A Minibinder for a Cyclic Nucleotide-Binding Domain

An arginine projects from among the leucines of a largely hydrophobic helix in the target, a cyclic nucleotide-binding domain-containing protein from Desulfuromonadales. A three-helix minibinder of 64 residues was modelled against this surface. All structures and effects on binding below are a model's plausible estimates, not measurements.

Target: MNVDADASMAEGLSEDVRGSLKDLHIFSEEEIGCLLPFVKERRLSAGETLWVEGQPGNYLVLVLSGHLEAKKDTEFPGKQVVVAVFGPEAVVGELSFMNQSPRAVSVVALEDVRLAQIANDAFERLLAECPGLGMKLYRVILLALASRLKKSYERLASIF

Starting binder: MIDYSKMSREEMLKRLLEIADKVEKNLDKLDDDEIPELFKELSEMFKYAKDNGDILYAFFAAFI

Co-folded model of the target and the binder:
Amino acid sequence: MNVDADASMAEGLSEDVRGSLKDLHIFSEEEIGCLLPFVKERRLSAGETLWVEGQPGNYLVLVLSGHLEAKKDTEFPGKQVVVAVFGPEAVVGELSFMNQSPRAVSVVALEDVRLAQIANDAFERLLAECPGLGMKLYRVILLALASRLKKSYERLASIF
Amino acid sequence: MIDYSKMSREEMLKRLLEIADKVEKNLDKLDDDEIPELFKELSEMFKYAKDNGDILYAFFAAFI
């Protein structure tokens, strides 16, 4: 993380998130400045649950550092299967965010994790206030979804 | 309006993969109004699969 020693040092947490977003190389510095007011940092320790399958969801997260694990309940009580691992740059929870469906999987931190959280209402304000960035974020989400769909298809094909 | 009840599992999978391929190859060339529509179509197919117990939902759960 590159630390910028400007006047906003008094806002430490914002600078820490700004540096993390810059290190992902998804957004320009101008875009990060537009994004920051709509983002809340979340931190999880290893083993901590982000959400449980079936919970309502109205936010998505962008992984800044660390890895999350997605698990789905099986038909056998107490047994879950790992269906995905998400590292930095991954967008998680986008479908619940967009269509208000319950969370389809449980998500747990594999290690210490830092996340940028974007609530649905914050995203609506982002689209209104920074429409170019809002559409870029839509594109980032859509690309991540497309890549996951192809990976799931490849996994399916390897079983047959 | 797409009637997913008349779409076979194979047709639904093909449509999802066509959307994914279009996105990966043409993301920066898609019109701004196309992006929400593609996302909505994927979301609706996914929800339909979930609501009707379709096995494709299990494979798509990794996207959530």

Residues numbered up to 64 belong to the binder, and all higher numbers cited belong to the target. The arginine, R139, formed a salt bridge with the binder's D32 and backbone hydrogen bonds with L27 and L30. The binder's first helix ran from there to the target's Y153, its second covered M135, Y138, M98 and L95, and its third reached L149 and L156. Each mutant was made from, and compared with, the best design so far, called the baseline.

1. L16Y/V23L/F59L made predicted binding much weaker. In the first helix, L16 had rested on the target's L149, and V23 against L142, L143 and A146. F59, in the third, had touched L156. The mutant could not be placed reliably, so its contacts were unknown. Larger side chains may have crowded the helices, but no single mutation could be blamed.

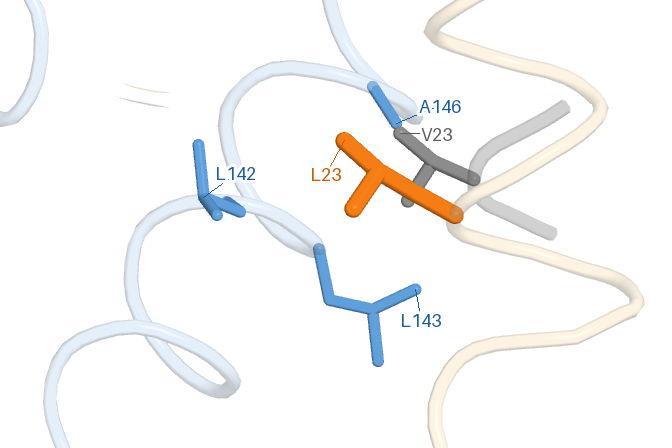
V23L beside target L142, L143 and A146, with the old side chain gray, the new one orange and target residues blue. Only one of the repeated predictions is pictured each time, with dashes for its possible hydrogen bonds; a bond that most other predictions lack is treated as absent in the text.

2. E24R left predicted binding about the same, and the baseline was kept. This first-helix glutamate had made a hydrogen bond to the target's S147 and a salt bridge with K150. Arginine lay against A146 and K150, bringing like charges together. The tolerance of a charge reversal suggested that the original polar contacts contributed little.

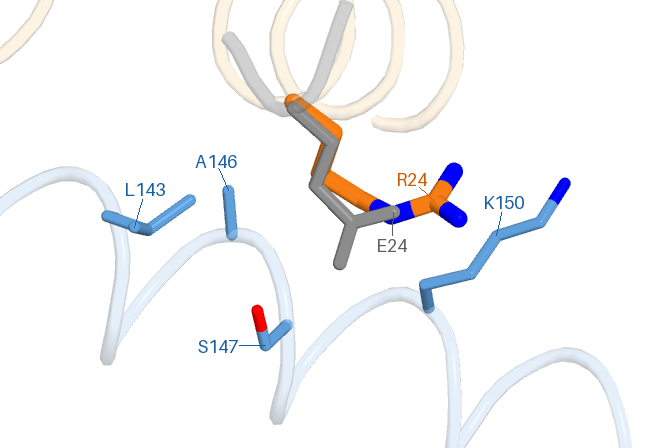
E24R with target L143, A146, S147 and K150.

3. With A20Y, predicted binding was weaker. The alanine had sat against the target's A146 and K150, midway along the binder's first helix, and the mutant had no dependable bound structure. A methyl group lets two helices approach closely, and there was probably no room for an aromatic ring.

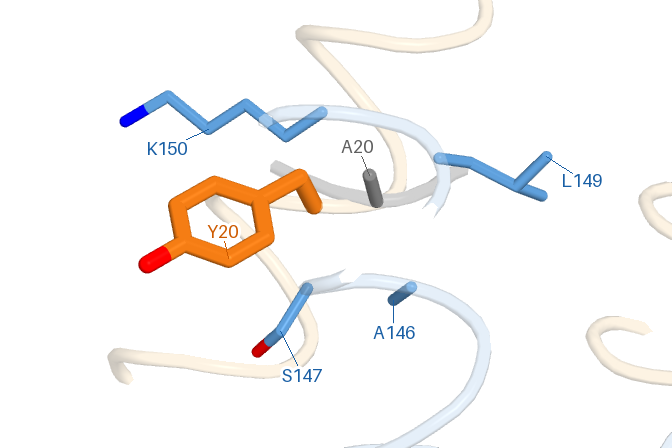
A20Y with target A146, S147, L149 and K150.

4. L30Q/F46W/A62L gave far weaker predicted binding. L30, in a loop, had bonded to the target's R139 through its backbone. F46, in the second helix, had covered L95, while A62, in the third, only grazed V83. No trustworthy complex emerged. The bulk of tryptophan or the loss of a leucine that supported the loop might have been responsible.

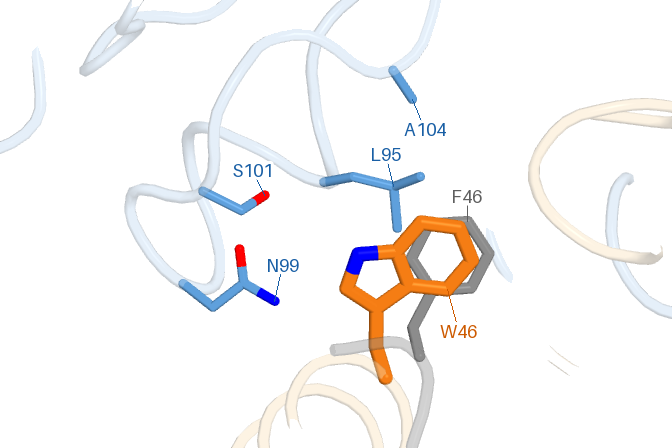
F46W with target L95, N99, S101 and A104.

5. V23M/F46I/A62V/I64G weakened predicted binding. It altered the contacts of V23 with the target's L142, L143 and A146 and of F46 with L95, along with two residues that scarcely reached the target's strands and loops. The mutant's placement was uncertain. Both attempts to enlarge V23 had now fared poorly, though always alongside other mutations.

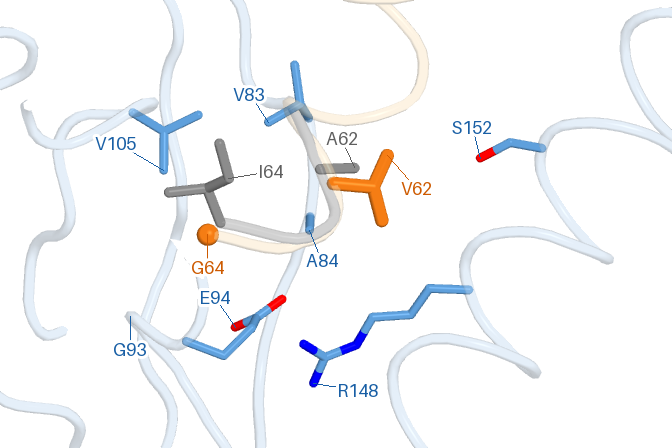
I64G and A62V with target V83, A84, G93, E94, V105, R148 and S152.

6. S43T made no appreciable difference to predicted binding and was not retained. The second-helix serine had just brushed the target's N99, whereas threonine, with its extra methyl group, reached L95. The binder's L42 gained contact with L149, but P36 lost M135, so the small changes may have cancelled.

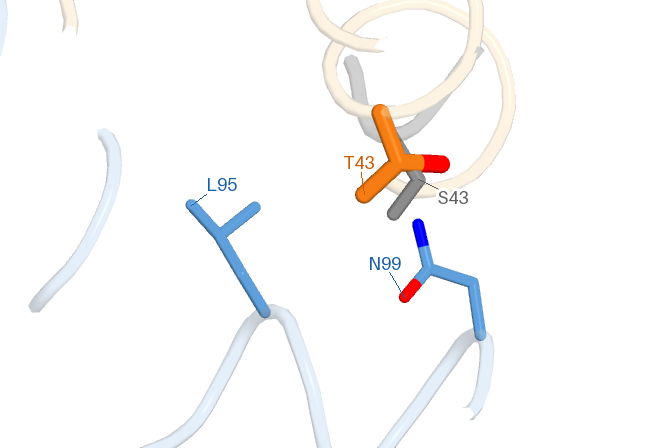
S43T with target L95 and N99.

7. F39Y strengthened predicted binding and became the baseline. The phenylalanine, in the second helix, had nestled among the target's M98, I141 and L142. Tyrosine kept these contacts, added Y138 and L145, and hydrogen-bonded to the backbone at E94 and L95. The binder's F59 also gained contact with Y153. The pocket seemed to suit a hydrophobic ring with a polar tip, since backbone groups could satisfy the hydroxyl.

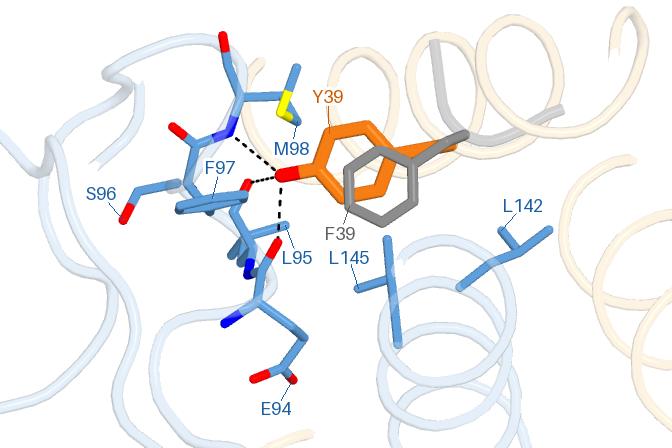
F39Y with target E94, L95, S96, F97, M98, L142 and L145.

8. After A62K, predicted binding was essentially unchanged, and the alanine stayed. It had made only glancing contact with the target's S152 and R155 in the current baseline. Lysine reached K72, and the binder's I64 settled against R148. This peripheral position apparently accepted a long, charged side chain without profiting from it.

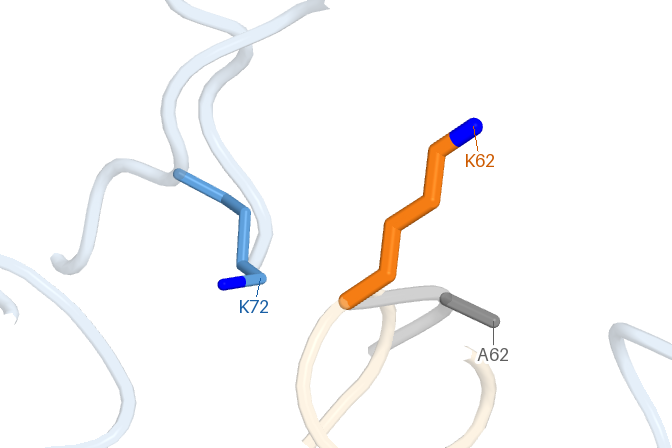
A62K near target K72, with the old binder superimposed on the new pose.

9. L27I/L30H/F59Y led to weaker predicted binding. Both backbone hydrogen bonds to the target's R139 survived, as main-chain contacts often can. However, I27 touched L142 in place of L143, and Y59 kept L156 while giving up S152 and Y153. The binder's P36 also lost Y138. Reduced packing was a plausible cause, although the mutations were not separated.

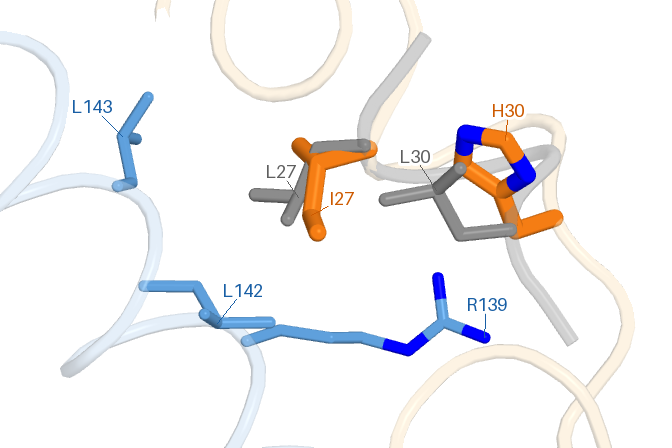
L27I and L30H with target R139, L142 and L143.

10. For F63Y, predicted binding was stronger, and the mutant became the baseline. The phenylalanine, in the binder's tail, had leaned on the target's R148. Tyrosine only skimmed V83, and F59 lost its contact with Y153. These contacts did not explain the gain.

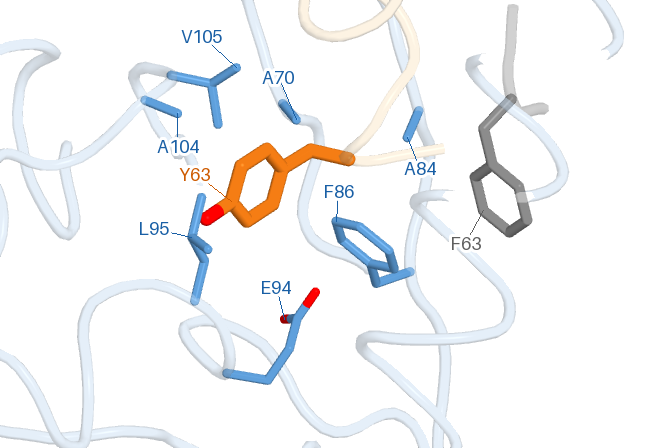
F63Y with target A70, A84, F86, E94, L95, A104 and V105, the old binder superimposed on the new pose.

11. E24L/K25N/E34D/L42F produced weaker predicted binding. Positions 25 and 34 had no persistent target contact before or after, and L24 traded polar bonds for packing on the target's A146, S147 and K150. In the second helix, L42 had fitted against L145, A146 and L149, whereas phenylalanine met L142 and L145. Despite a few new contacts elsewhere, Y39 lost its hydrogen bond to E94, and L38 and P36 lost L142 and Y138. The larger ring may have displaced this helix.

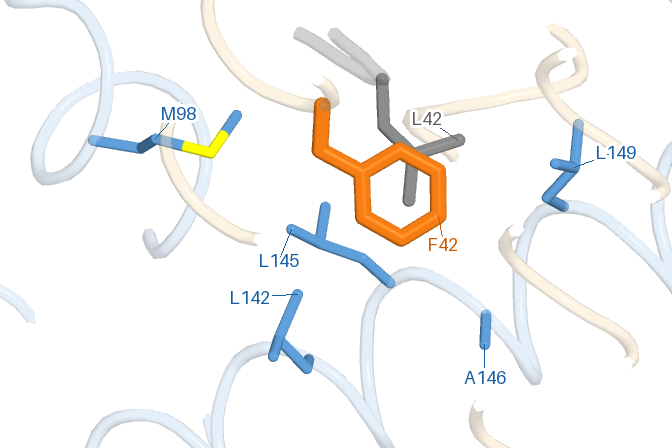
L42F with target M98, L142, L145, A146 and L149.

12. P36L/A58R/I64S bound more strongly in the prediction, and all three mutations entered the baseline. Near the start of the second helix, proline had touched the target's Y138, while leucine spanned both Y138 and M135. The terminal serine met L95, where isoleucine had only brushed R148 and S152. Position 58 made no lasting contact in either form. The binder's S43 and K50 gained M98 and S101, although hydrogen bonds from E24 to S147 and from L27 to R139 lapsed. Wider hydrophobic coverage by L36 may have helped, but its share was not isolated.

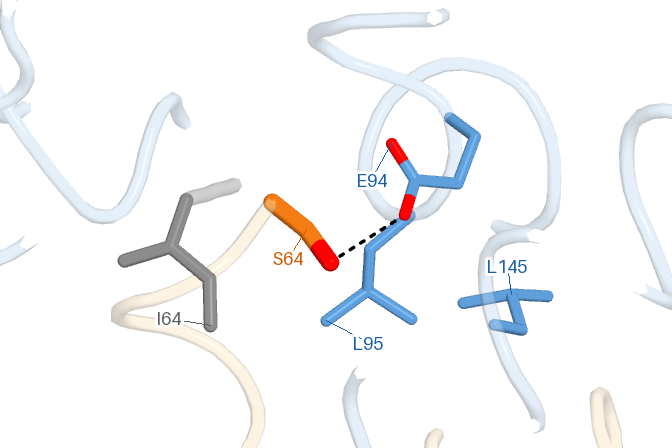
I64S with target E94, L95 and L145, the old binder superimposed on the new pose.

13. L16K/I35Q/F59N/S64D left predicted binding far weaker. I35, in the second helix, had been surrounded by the target's M135, Y138, R139 and L142. F59 had rested on L156 and S64 on L95, while L16 lightly touched L149. The mutant had no reliable binding position. Polar and charged groups are costly to bury, so these replacements probably disrupted the interface, the binder's own core, or both.

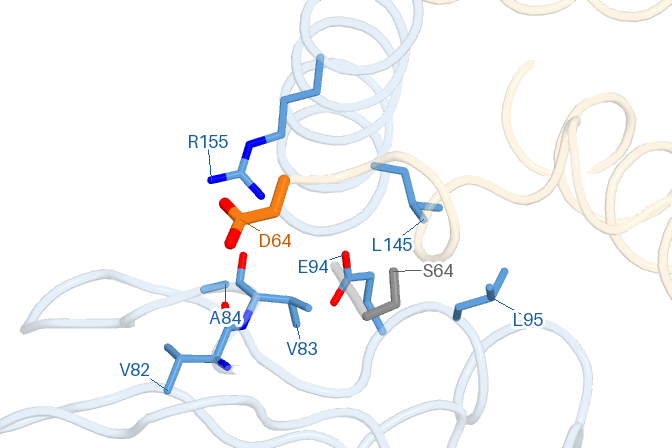
S64D with target V82, V83, A84, E94, L95, L145 and R155, the mutant superimposed on the baseline's pose.

14. L36W resulted in weaker predicted binding. Leucine had bridged the target's M135 and Y138, but tryptophan retained only Y138. The broad, rigid indole presumably fitted this patch less well than a branched aliphatic chain, so added hydrophobic area brought no advantage.

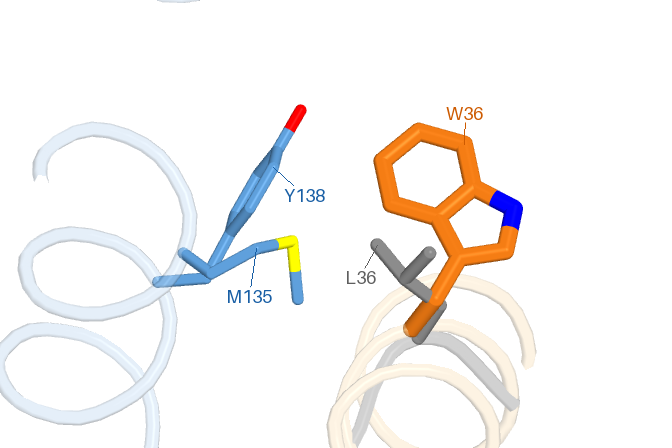
L36W with target M135 and Y138.

15. E24L had little effect on predicted binding and was not kept. The salt bridge to the target's K150 gave way to packing against A146, S147 and K150. Glutamate, arginine and leucine had thus all served, perhaps because each could lay its carbon chain along the target helix. The decline in mutant 11 more likely involved its other mutations.

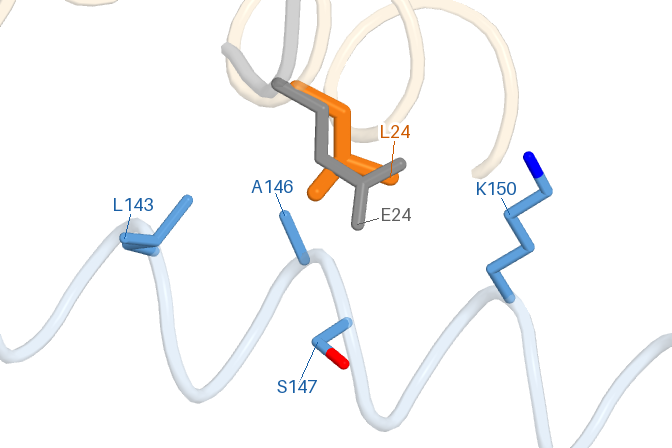
E24L with target L143, A146, S147 and K150.

16. F46M/F60M/A61S/A62K gave stronger predicted binding and replaced the baseline. Both methionines preserved the contacts of the phenylalanines, M46 with the target's L95 and L149, and M60 with L149 and S152. S61 remained marginal, while K62 lay against V83, close to the like-charged R155. The binder's L42 gained L145 and L149, and E24 recovered its hydrogen bond to S147, though K50 lost S101. Flexible methionines may have let the helices seat more closely. A62K had been neutral alone in an earlier baseline, but no mutation here could be credited individually.

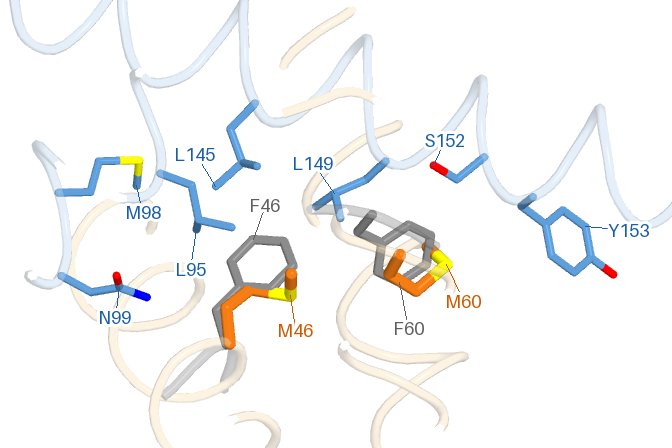
F46M and F60M with target L95, M98, N99, L145, L149, S152 and Y153.

Mutant 16 was the best design overall, with a confidently modelled interface and much stronger predicted binding than the starting binder. It carried P36L/F39Y/F46M/A58R/F60M/A61S/A62K/F63Y/I64S.

Final binder: MIDYSKMSREEMLKRLLEIADKVEKNLDKLDDDEILELYKELSEMMKYAKDNGDILYRFMSKYS

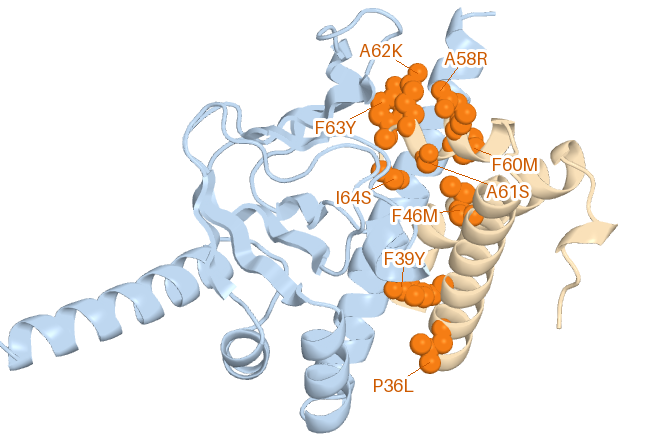
The final complex, with the target pale blue, the binder pale orange and side chains that differ from the start as orange spheres.

Against this target, the predictions favored closely fitted hydrophobic side chains along the helix from M135 to L156. The best design used a small A20 against A146, aliphatic V23 and I35 around L142, L36 across M135 and Y138, and F59 on L156. L42, M46 and M60 converged on L149.

The clearest single gains came from tyrosines at binder positions 39 and 63. Y39 occupied the pocket at M98, Y138, I141 and L142, although its hydrogen bonds were not evident in the final model. Y63 ended up among V83, A84, R148, K151 and S152. The acidic D32 and D21 paired with the target's R139 and K150 but were never varied, while positions 24 and 62 tolerated quite different side chains.

The predictions disfavored large aromatic rings at binder positions 20 and 36. With less certainty, because the mutations came in groups, they also argued against extra bulk at 23, 42 and 46 and against polar replacements at 16, 35 and 59.